Client: The target is the bacterial protein ApaG: MHTTDSQPSARPDTPPDIEVIAVPTFLAQHSDVTQNRFVFAYSITLHNRGHEAARLLERHWIITHADGQTEVVRGPGVVGEQPLLEPGASYTYSSGAVIPTPVGTMHGDYLFVRANGERFTVPIPSFTLSIPRVLH

The starting nanobody, numbered sequentially, is: QVQLVESGGGLVQAGGSLRLSCAASGSSGLVLGMGWYRQAPGKQRELVAAINILGGINYADSVKGRFTISRDNAKNTVYLQMNSLKPGDTAVYYCNLKLLSPSPTKEYWGQGTQVTVSS

Backbone model:
């Protein structure tokens, strides 16, 4: 996978550079601490920095709770869509997760396809789901 | 069982207004979003307006400034105020609900309500 960090430089035949940015938010109004129900929204932005269009086909999430238990979510598309990302385009969506602990993590990948039928995966960097600290 | 009850469609002259509503009942999961799509004869269904779980709103470019989506969270009801209607707005309008219960995300659609804009 090529990014701007420590990854190797892109070659002509490497997968497109699709940047993934995740922003989680705790939803207190949907949560119930007395029932160990912690609800988070997350906004995902996908930005195609490559030179070829790519269509998102599938999502794959690994959700880890603070107690060490994991959930795996696989499915077609995101929020009912399989967006086509033209070169330079961005696509943003919001979804949610319900976990039984006040802290957890999410990571995973997306499956994309090019016009020539080549499939490739794009990693989703790990991000933390956490309730806010209590402030006085 | 999720039910979506749409209302407010009809026939209106160009330049007129209509207000659509869609009430969701029977949902036992987390509502990720609600919105409106439309489909004209011979065309593909397209997004009109949607509100996501964070309250973020997305409009199709063709309706910005003319249509307004709003939501009553207590009633799980979404509204579409349609002003300055044009003949090109003629379509069947469908309510859409995206629900996390528990996984994967499920999508629900209303039966559709016809909006017809005459010259």
């Amino acid at each position: 996978m090529h990014t701007t960090d420590s990854q190797p430089s892109a070659r002509p035949d490497t997968p497109p550079d699709i940047e993934v940015i995740a922003v989680p938010t705790f939803l207190a109004q949907h949560s119930d601490v007395t029932q160990n129900r912690f609800v988070f929204a997350y906004s995902i932005t996908l930005h195609n920095r490559g030179h070829e269009a790519a269509r998102l086909l599938e999502r794959h999430w690994i959700i880890t709770h603070a107690d060490g238990q994991t959930e795996v979510v696989r499915g077609p598309g995101v929020v009912g869509e399989q967006p086509l990302l033209e070169p330079g385009a961005s696509y943003t969506y919001s979804s949610g997760a319900v976990i039984p602990t006040p802290v957890g993590t999410m990571h995973g990948d997306y499956l994309f396809v090019r016009a020539n039928g080549e499939r490739f995966t794009v990693p989703i960097p790990s991000f933390t789901l956490s309730i806010p600290r209590v402030l006085h | 069982q999720v039910q979506l009850v749409e209302s407010g469609g009809g026939l209106v002259q160009a330049g007129g207004s209509l207000r659509l509503s869609c009430a969701a009942s029977g949902s036992s999961g987390l509502v990720l979003g609600m919105g409106w799509y439309r489909q004209a004869p011979g065309k593909q269904r397209e997004l009109v307006a949607a509100i996501n779980i964070l309250g973020g709103i997305n409009y199709a470019d063709s309706v910005k400034g003319r249509f307004t989506i709003s939501r009553d969270n207590a009633k799980n009801t979404v509204y579409l105020q349609m002003n300055s209607l044009k003949p090109g707005d003629t379509a069947v309008y469908y309510c859409n609900l995206k629900l996390l219960s528990p996984s994967p995300t499920k999508e629900y659609w209303g039966q559709g309500t016809q909006v017809t804009v005459s010259s």

Consultant: All structures and binding changes here are computational predictions, not experimental observations.

Client: What do L32M and S103Y do in the first trial?

Consultant: The pair is predicted to impair binding, so the starting design remains the parent. Binder L32 originally rests against target S95, and S103 grazes target V73. The variant has no reliable pose, so its contacts cannot explain the result.

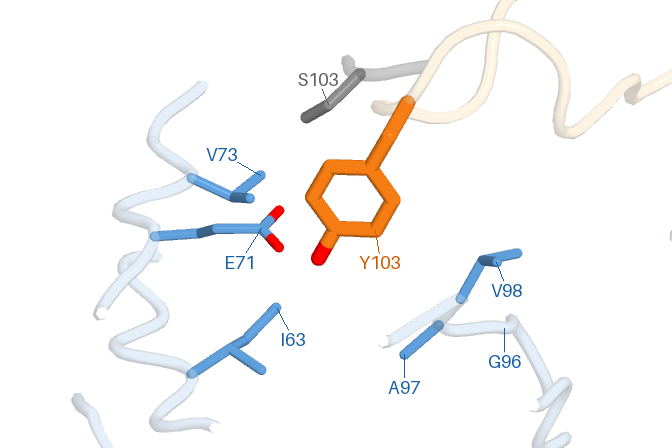
S103Y is shown near target E71 and V73, with the old side chain gray, the new one orange and target residues blue. Dashes in these pictures mark polar contacts in a single prediction; a bond that most other predictions lack is treated as absent in the text.

Client: What about N52F with K98R?

Consultant: This variant outperforms in silico and becomes the parent. In CDR2, N52 lies against target S94, whereas F52 also covers V79 and Y93, plausibly burying more nonpolar surface. Position 98 in CDR3 meets target V79 either way. The pose also shifts, and neither change can take sole credit.

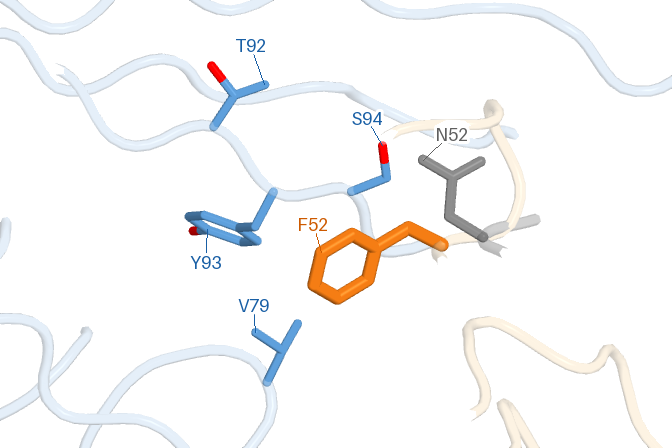
N52F is shown with target V79, Y93 and S94.

Client: And S103R alone?

Consultant: It is predicted to improve binding and is kept. In CDR3, serine only brushes target E71, while the long, positive arginine forms a salt bridge with it. That apparently outweighs a lost hydrogen bond between binder N58 and target Y91.

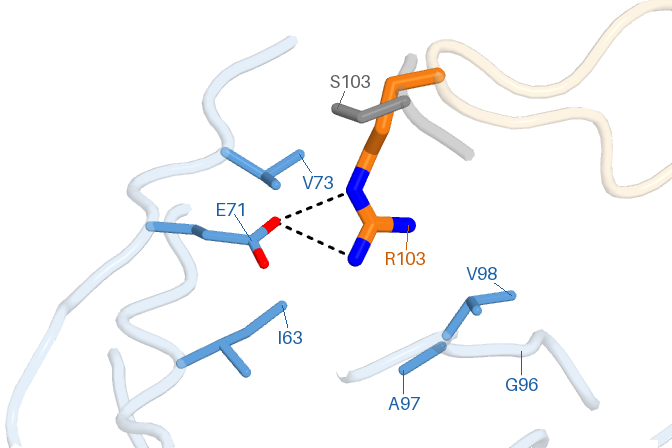
S103R is shown with target E71 and V73.

Client: How does L54F with R103S fare?

Consultant: It is predicted to bind much worse, so the parent stays. The salt bridge to target E71 disappears. In CDR2, L54 nestles against target A41, Y42, S43 and S94, while the bulkier F54 keeps only A41 and adds T25. Both changes may contribute.

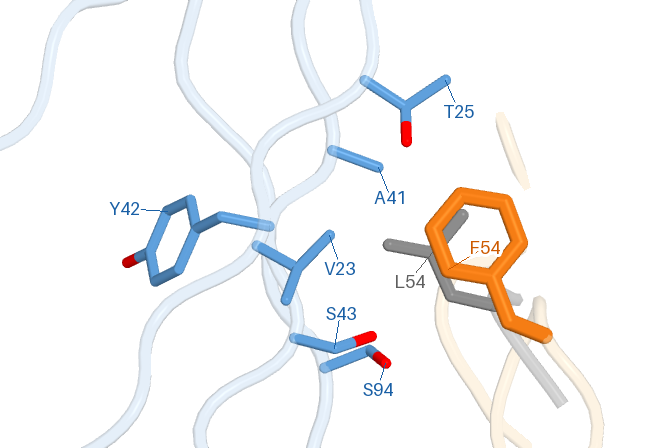
L54F is shown with target T25, A41, S43 and S94.

Client: What happens with P102G and T105I in CDR3?

Consultant: Together they outperform in silico, and both carry forward. Position 102 has no lasting target contact before or after. T105 skims target S95, I105 skims S95 and G96, and binder L32 gains contact with G96. These small differences explain little, though glycine might let the loop settle differently.

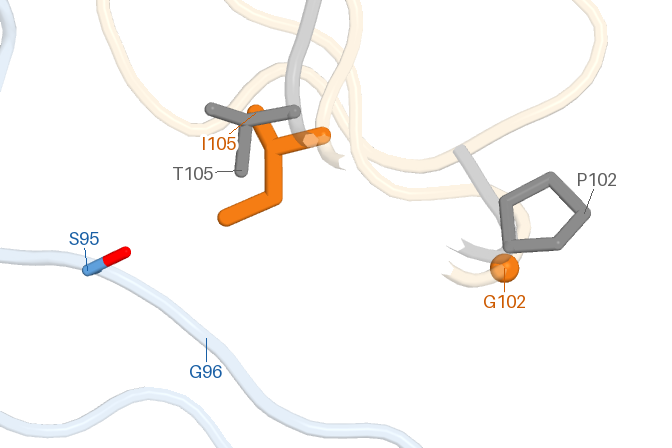
T105I and P102G are shown with target S95 and G96.

Client: Suppose the next trial is I105H?

Consultant: Predicted binding is about the same, so I105 stays. Histidine replaces light contact with hydrogen bonds to target S95 and the G96 backbone. Polar groups must shed water to form such bonds, which may cancel the benefit.

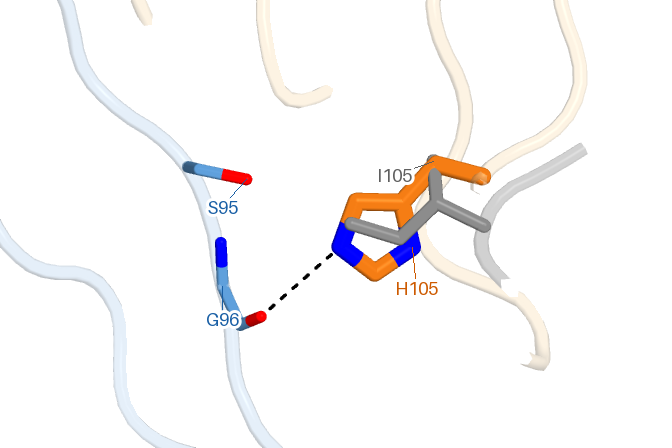
I105H is shown with target S95 and G96.

Client: What about F52D with R98K?

Consultant: The pair is predicted to impair binding severely and is dropped. D52 hydrogen-bonds to target S94 but gives up the ring's contacts with V79 and Y93, while K98 still meets target V79. A small, charged side chain probably suits that greasy patch poorly, though the trial doesn't separate the changes.

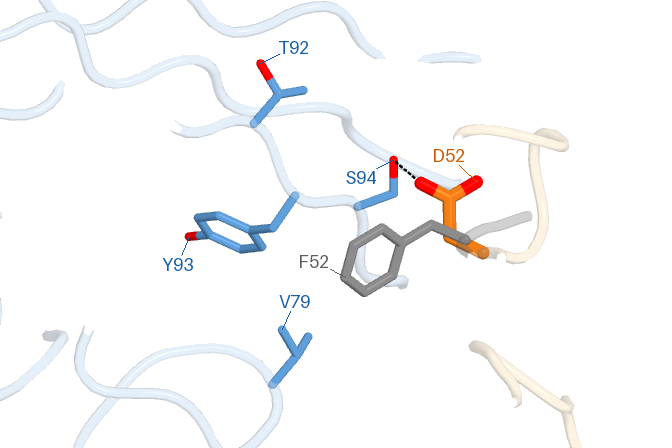
F52D is shown with target V79, Y93 and S94.

Client: And F52Q with L54Y?

Consultant: This variant underperforms in silico by a wide margin, leaving the parent in place. Q52 loses target V79 and Y93 and scarcely reaches S94. Y54 keeps target A41 but trades Y42, S43 and S94 for T25 and L27. As with F54, a ring may fit leucine's spot poorly.

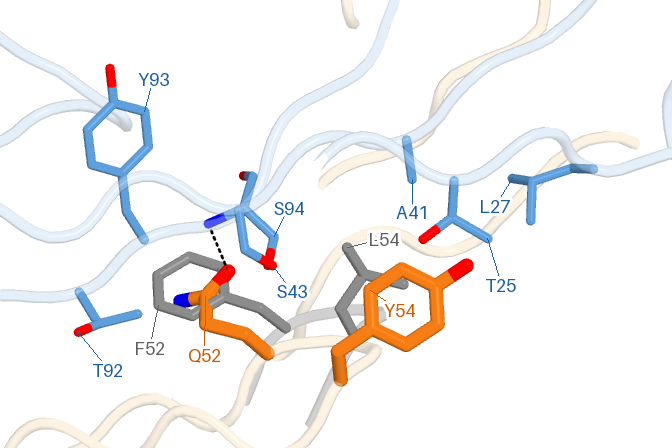
L54Y and F52Q are shown with target T25, L27, A41, Y93 and S94.

Client: What does F52S do by itself?

Consultant: It is predicted to bind much worse, so F52 stays. Serine hydrogen-bonds to target S94 but leaves V79 and Y93, and binder L32 loses target G96. This single change shows that position 52 matters in the predictions, and suggests one hydrogen bond cannot replace the ring's packing.

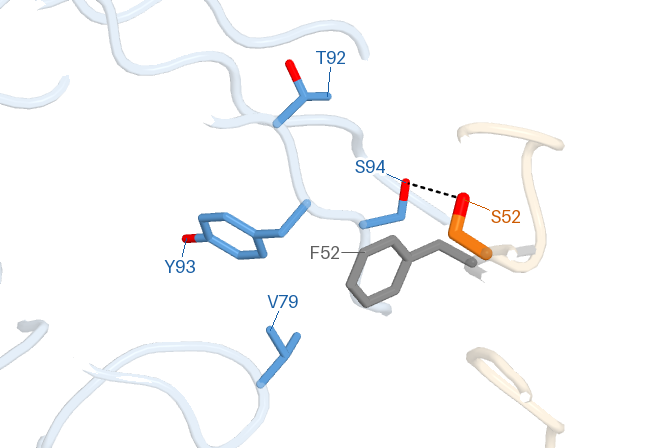
F52S is shown with target V79, Y93 and S94.

Client: How about G33K in CDR1?

Consultant: Binding is predicted to improve, making this the parent. Glycine has no persistent target contact, whereas lysine forms a salt bridge with target E81 and a hydrogen bond to the V79 backbone. Its positive tip seems to suit this acidic loop enough to offset some packing lost by binder L32 and L54.

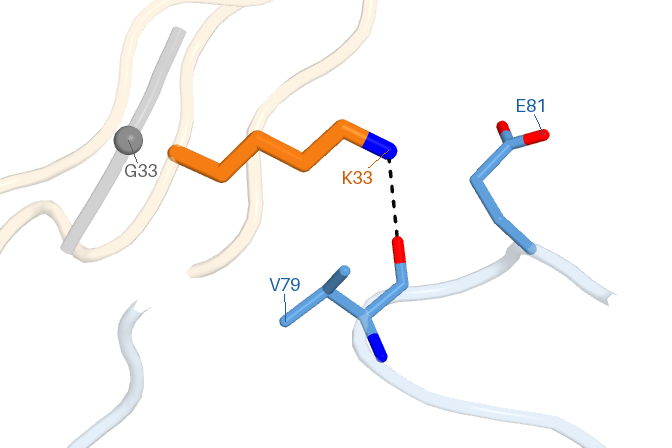
G33K is shown with target V79 and E81.

Client: What do F52D and R98K do now that K33 is present?

Consultant: They again underperform badly in silico and are discarded. D52 leaves target V79 and Y93 and only grazes S94, while K98 keeps V79. Binder K33 also loses both its salt bridge and its hydrogen bond, so those may depend on the surrounding fit.

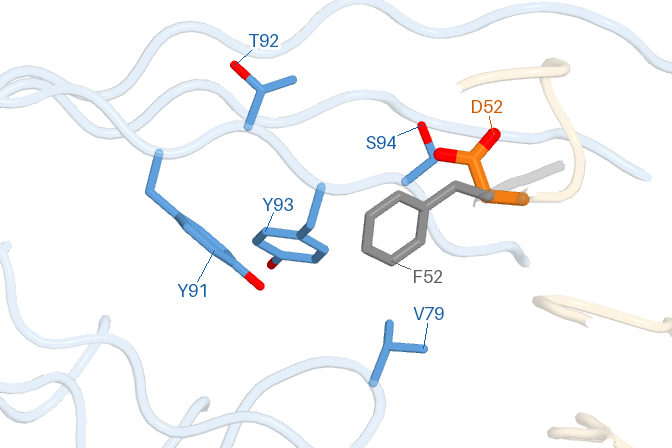
F52D is shown with target V79, Y91, Y93 and S94.

Client: And I53L with R98V?

Consultant: That combination is predicted to bind worse, so the parent stands. In CDR2, I53 lightly touches target L27, A41, S94 and S95, while L53 sits against A41 and makes a backbone hydrogen bond to S94. V98 retains target V79. Binder N58 loses its hydrogen bond to the target T92 backbone, but the contacts offer no clear explanation.

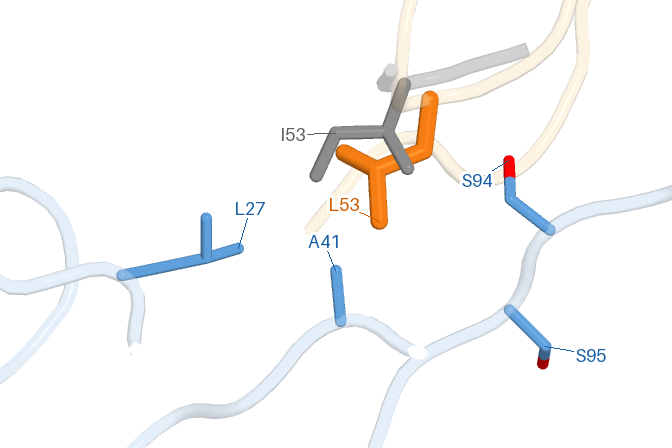
I53L is shown with target L27, A41, S94 and S95.

Client: What comes of K33S with F52Y?

Consultant: The variant performs about like the parent in silico and isn't adopted. S33 loses lysine's bonds to target V79 and E81, while Y52 covers target V79, Y93 and S94 as phenylalanine does. New contacts, including a backbone hydrogen bond from binder S101 to target R37, may compensate. Tyrosine looks tolerated, though it isn't tested alone.

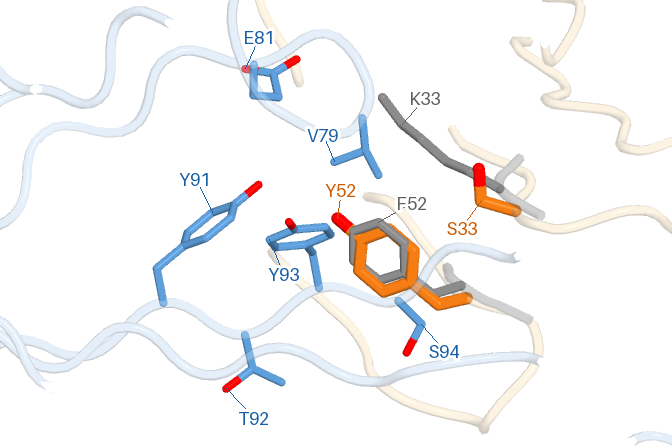
F52Y and K33S are shown with target V79, E81, Y93 and S94.

Client: What about N58D with R103G?

Consultant: Binding is predicted to be impaired, and neither is kept. D58 in CDR2 loses the hydrogen bond to the target T92 backbone and merely brushes Y91, probably because aspartate cannot donate as asparagine does. G103 forfeits the salt bridge to target E71. Either loss could matter.

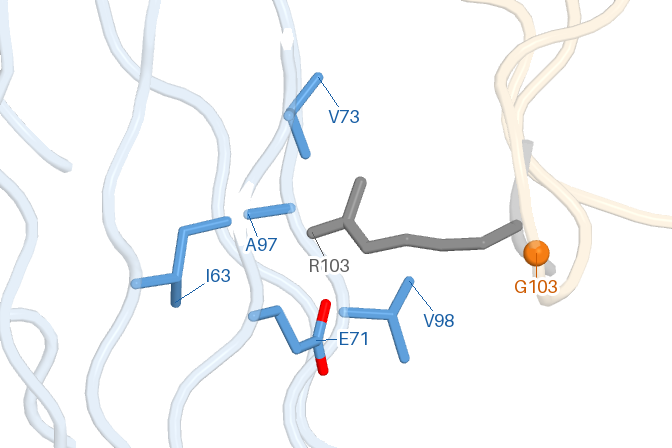
R103G is shown with target E71 and V73.

Client: And L30V with F52L?

Consultant: The pair underperforms in silico, so the parent stays. In CDR1, L30 touches target L27 and H30, but the shorter valine reaches only H30. L52 keeps target Y93 while losing V79 and S94, and binder N58 loses its bond to target T92. Being hydrophobic may not suffice without the reach.

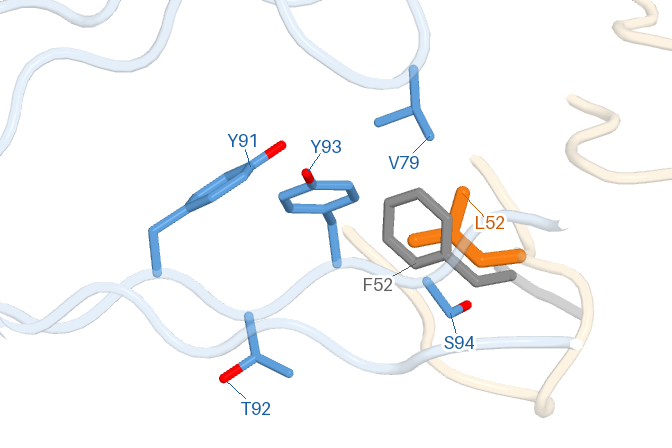
F52L is shown with target V79, Y93 and S94.

Client: Which design is best overall?

Consultant: The parent from the G33K trial, which also carries N52F, K98R, P102G, S103R and T105I. It is predicted to bind much better than the start, with a confidently modelled interface.

Its sequence is: QVQLVESGGGLVQAGGSLRLSCAASGSSGLVLKMGWYRQAPGKQRELVAAIFILGGINYADSVKGRFTISRDNAKNTVYLQMNSLKPGDTAVYYCNLRLLSGRPIKEYWGQGTQVTVSS

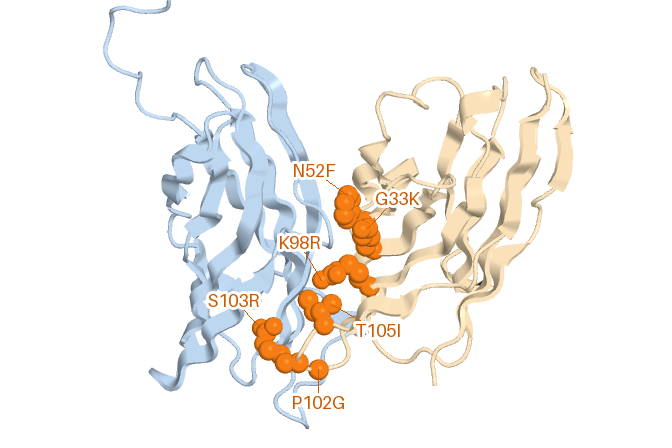
The whole final complex is shown with the target pale blue, the binder pale orange and side chains that differ from the start as orange spheres.

Client: What does this target want from a binder?

Consultant: The predictions favor an aromatic ring at binder position 52, covering target V79, Y93 and S94, and long, positive side chains facing two target glutamates: K33 for E81 and R103 for E71. Each is supported by a single-change trial.

With less direct evidence, they favor binder L54 against target A41 and S94, L30 against target L27 and H30, N58 bonding to the target T92 backbone, and R98 beside target V79. Binder L32 on target S95, Y37 and L47 on target E81, and L100 on target G96 to V98 complete the interface. G102 and I105 help only as a tested pair, and histidine does about as well at 105.

The predictions argue against small or polar nonaromatic residues at 52 and against shortening R103. More tentatively, they disfavor rings at 54, aspartate at 58 and valine at 30.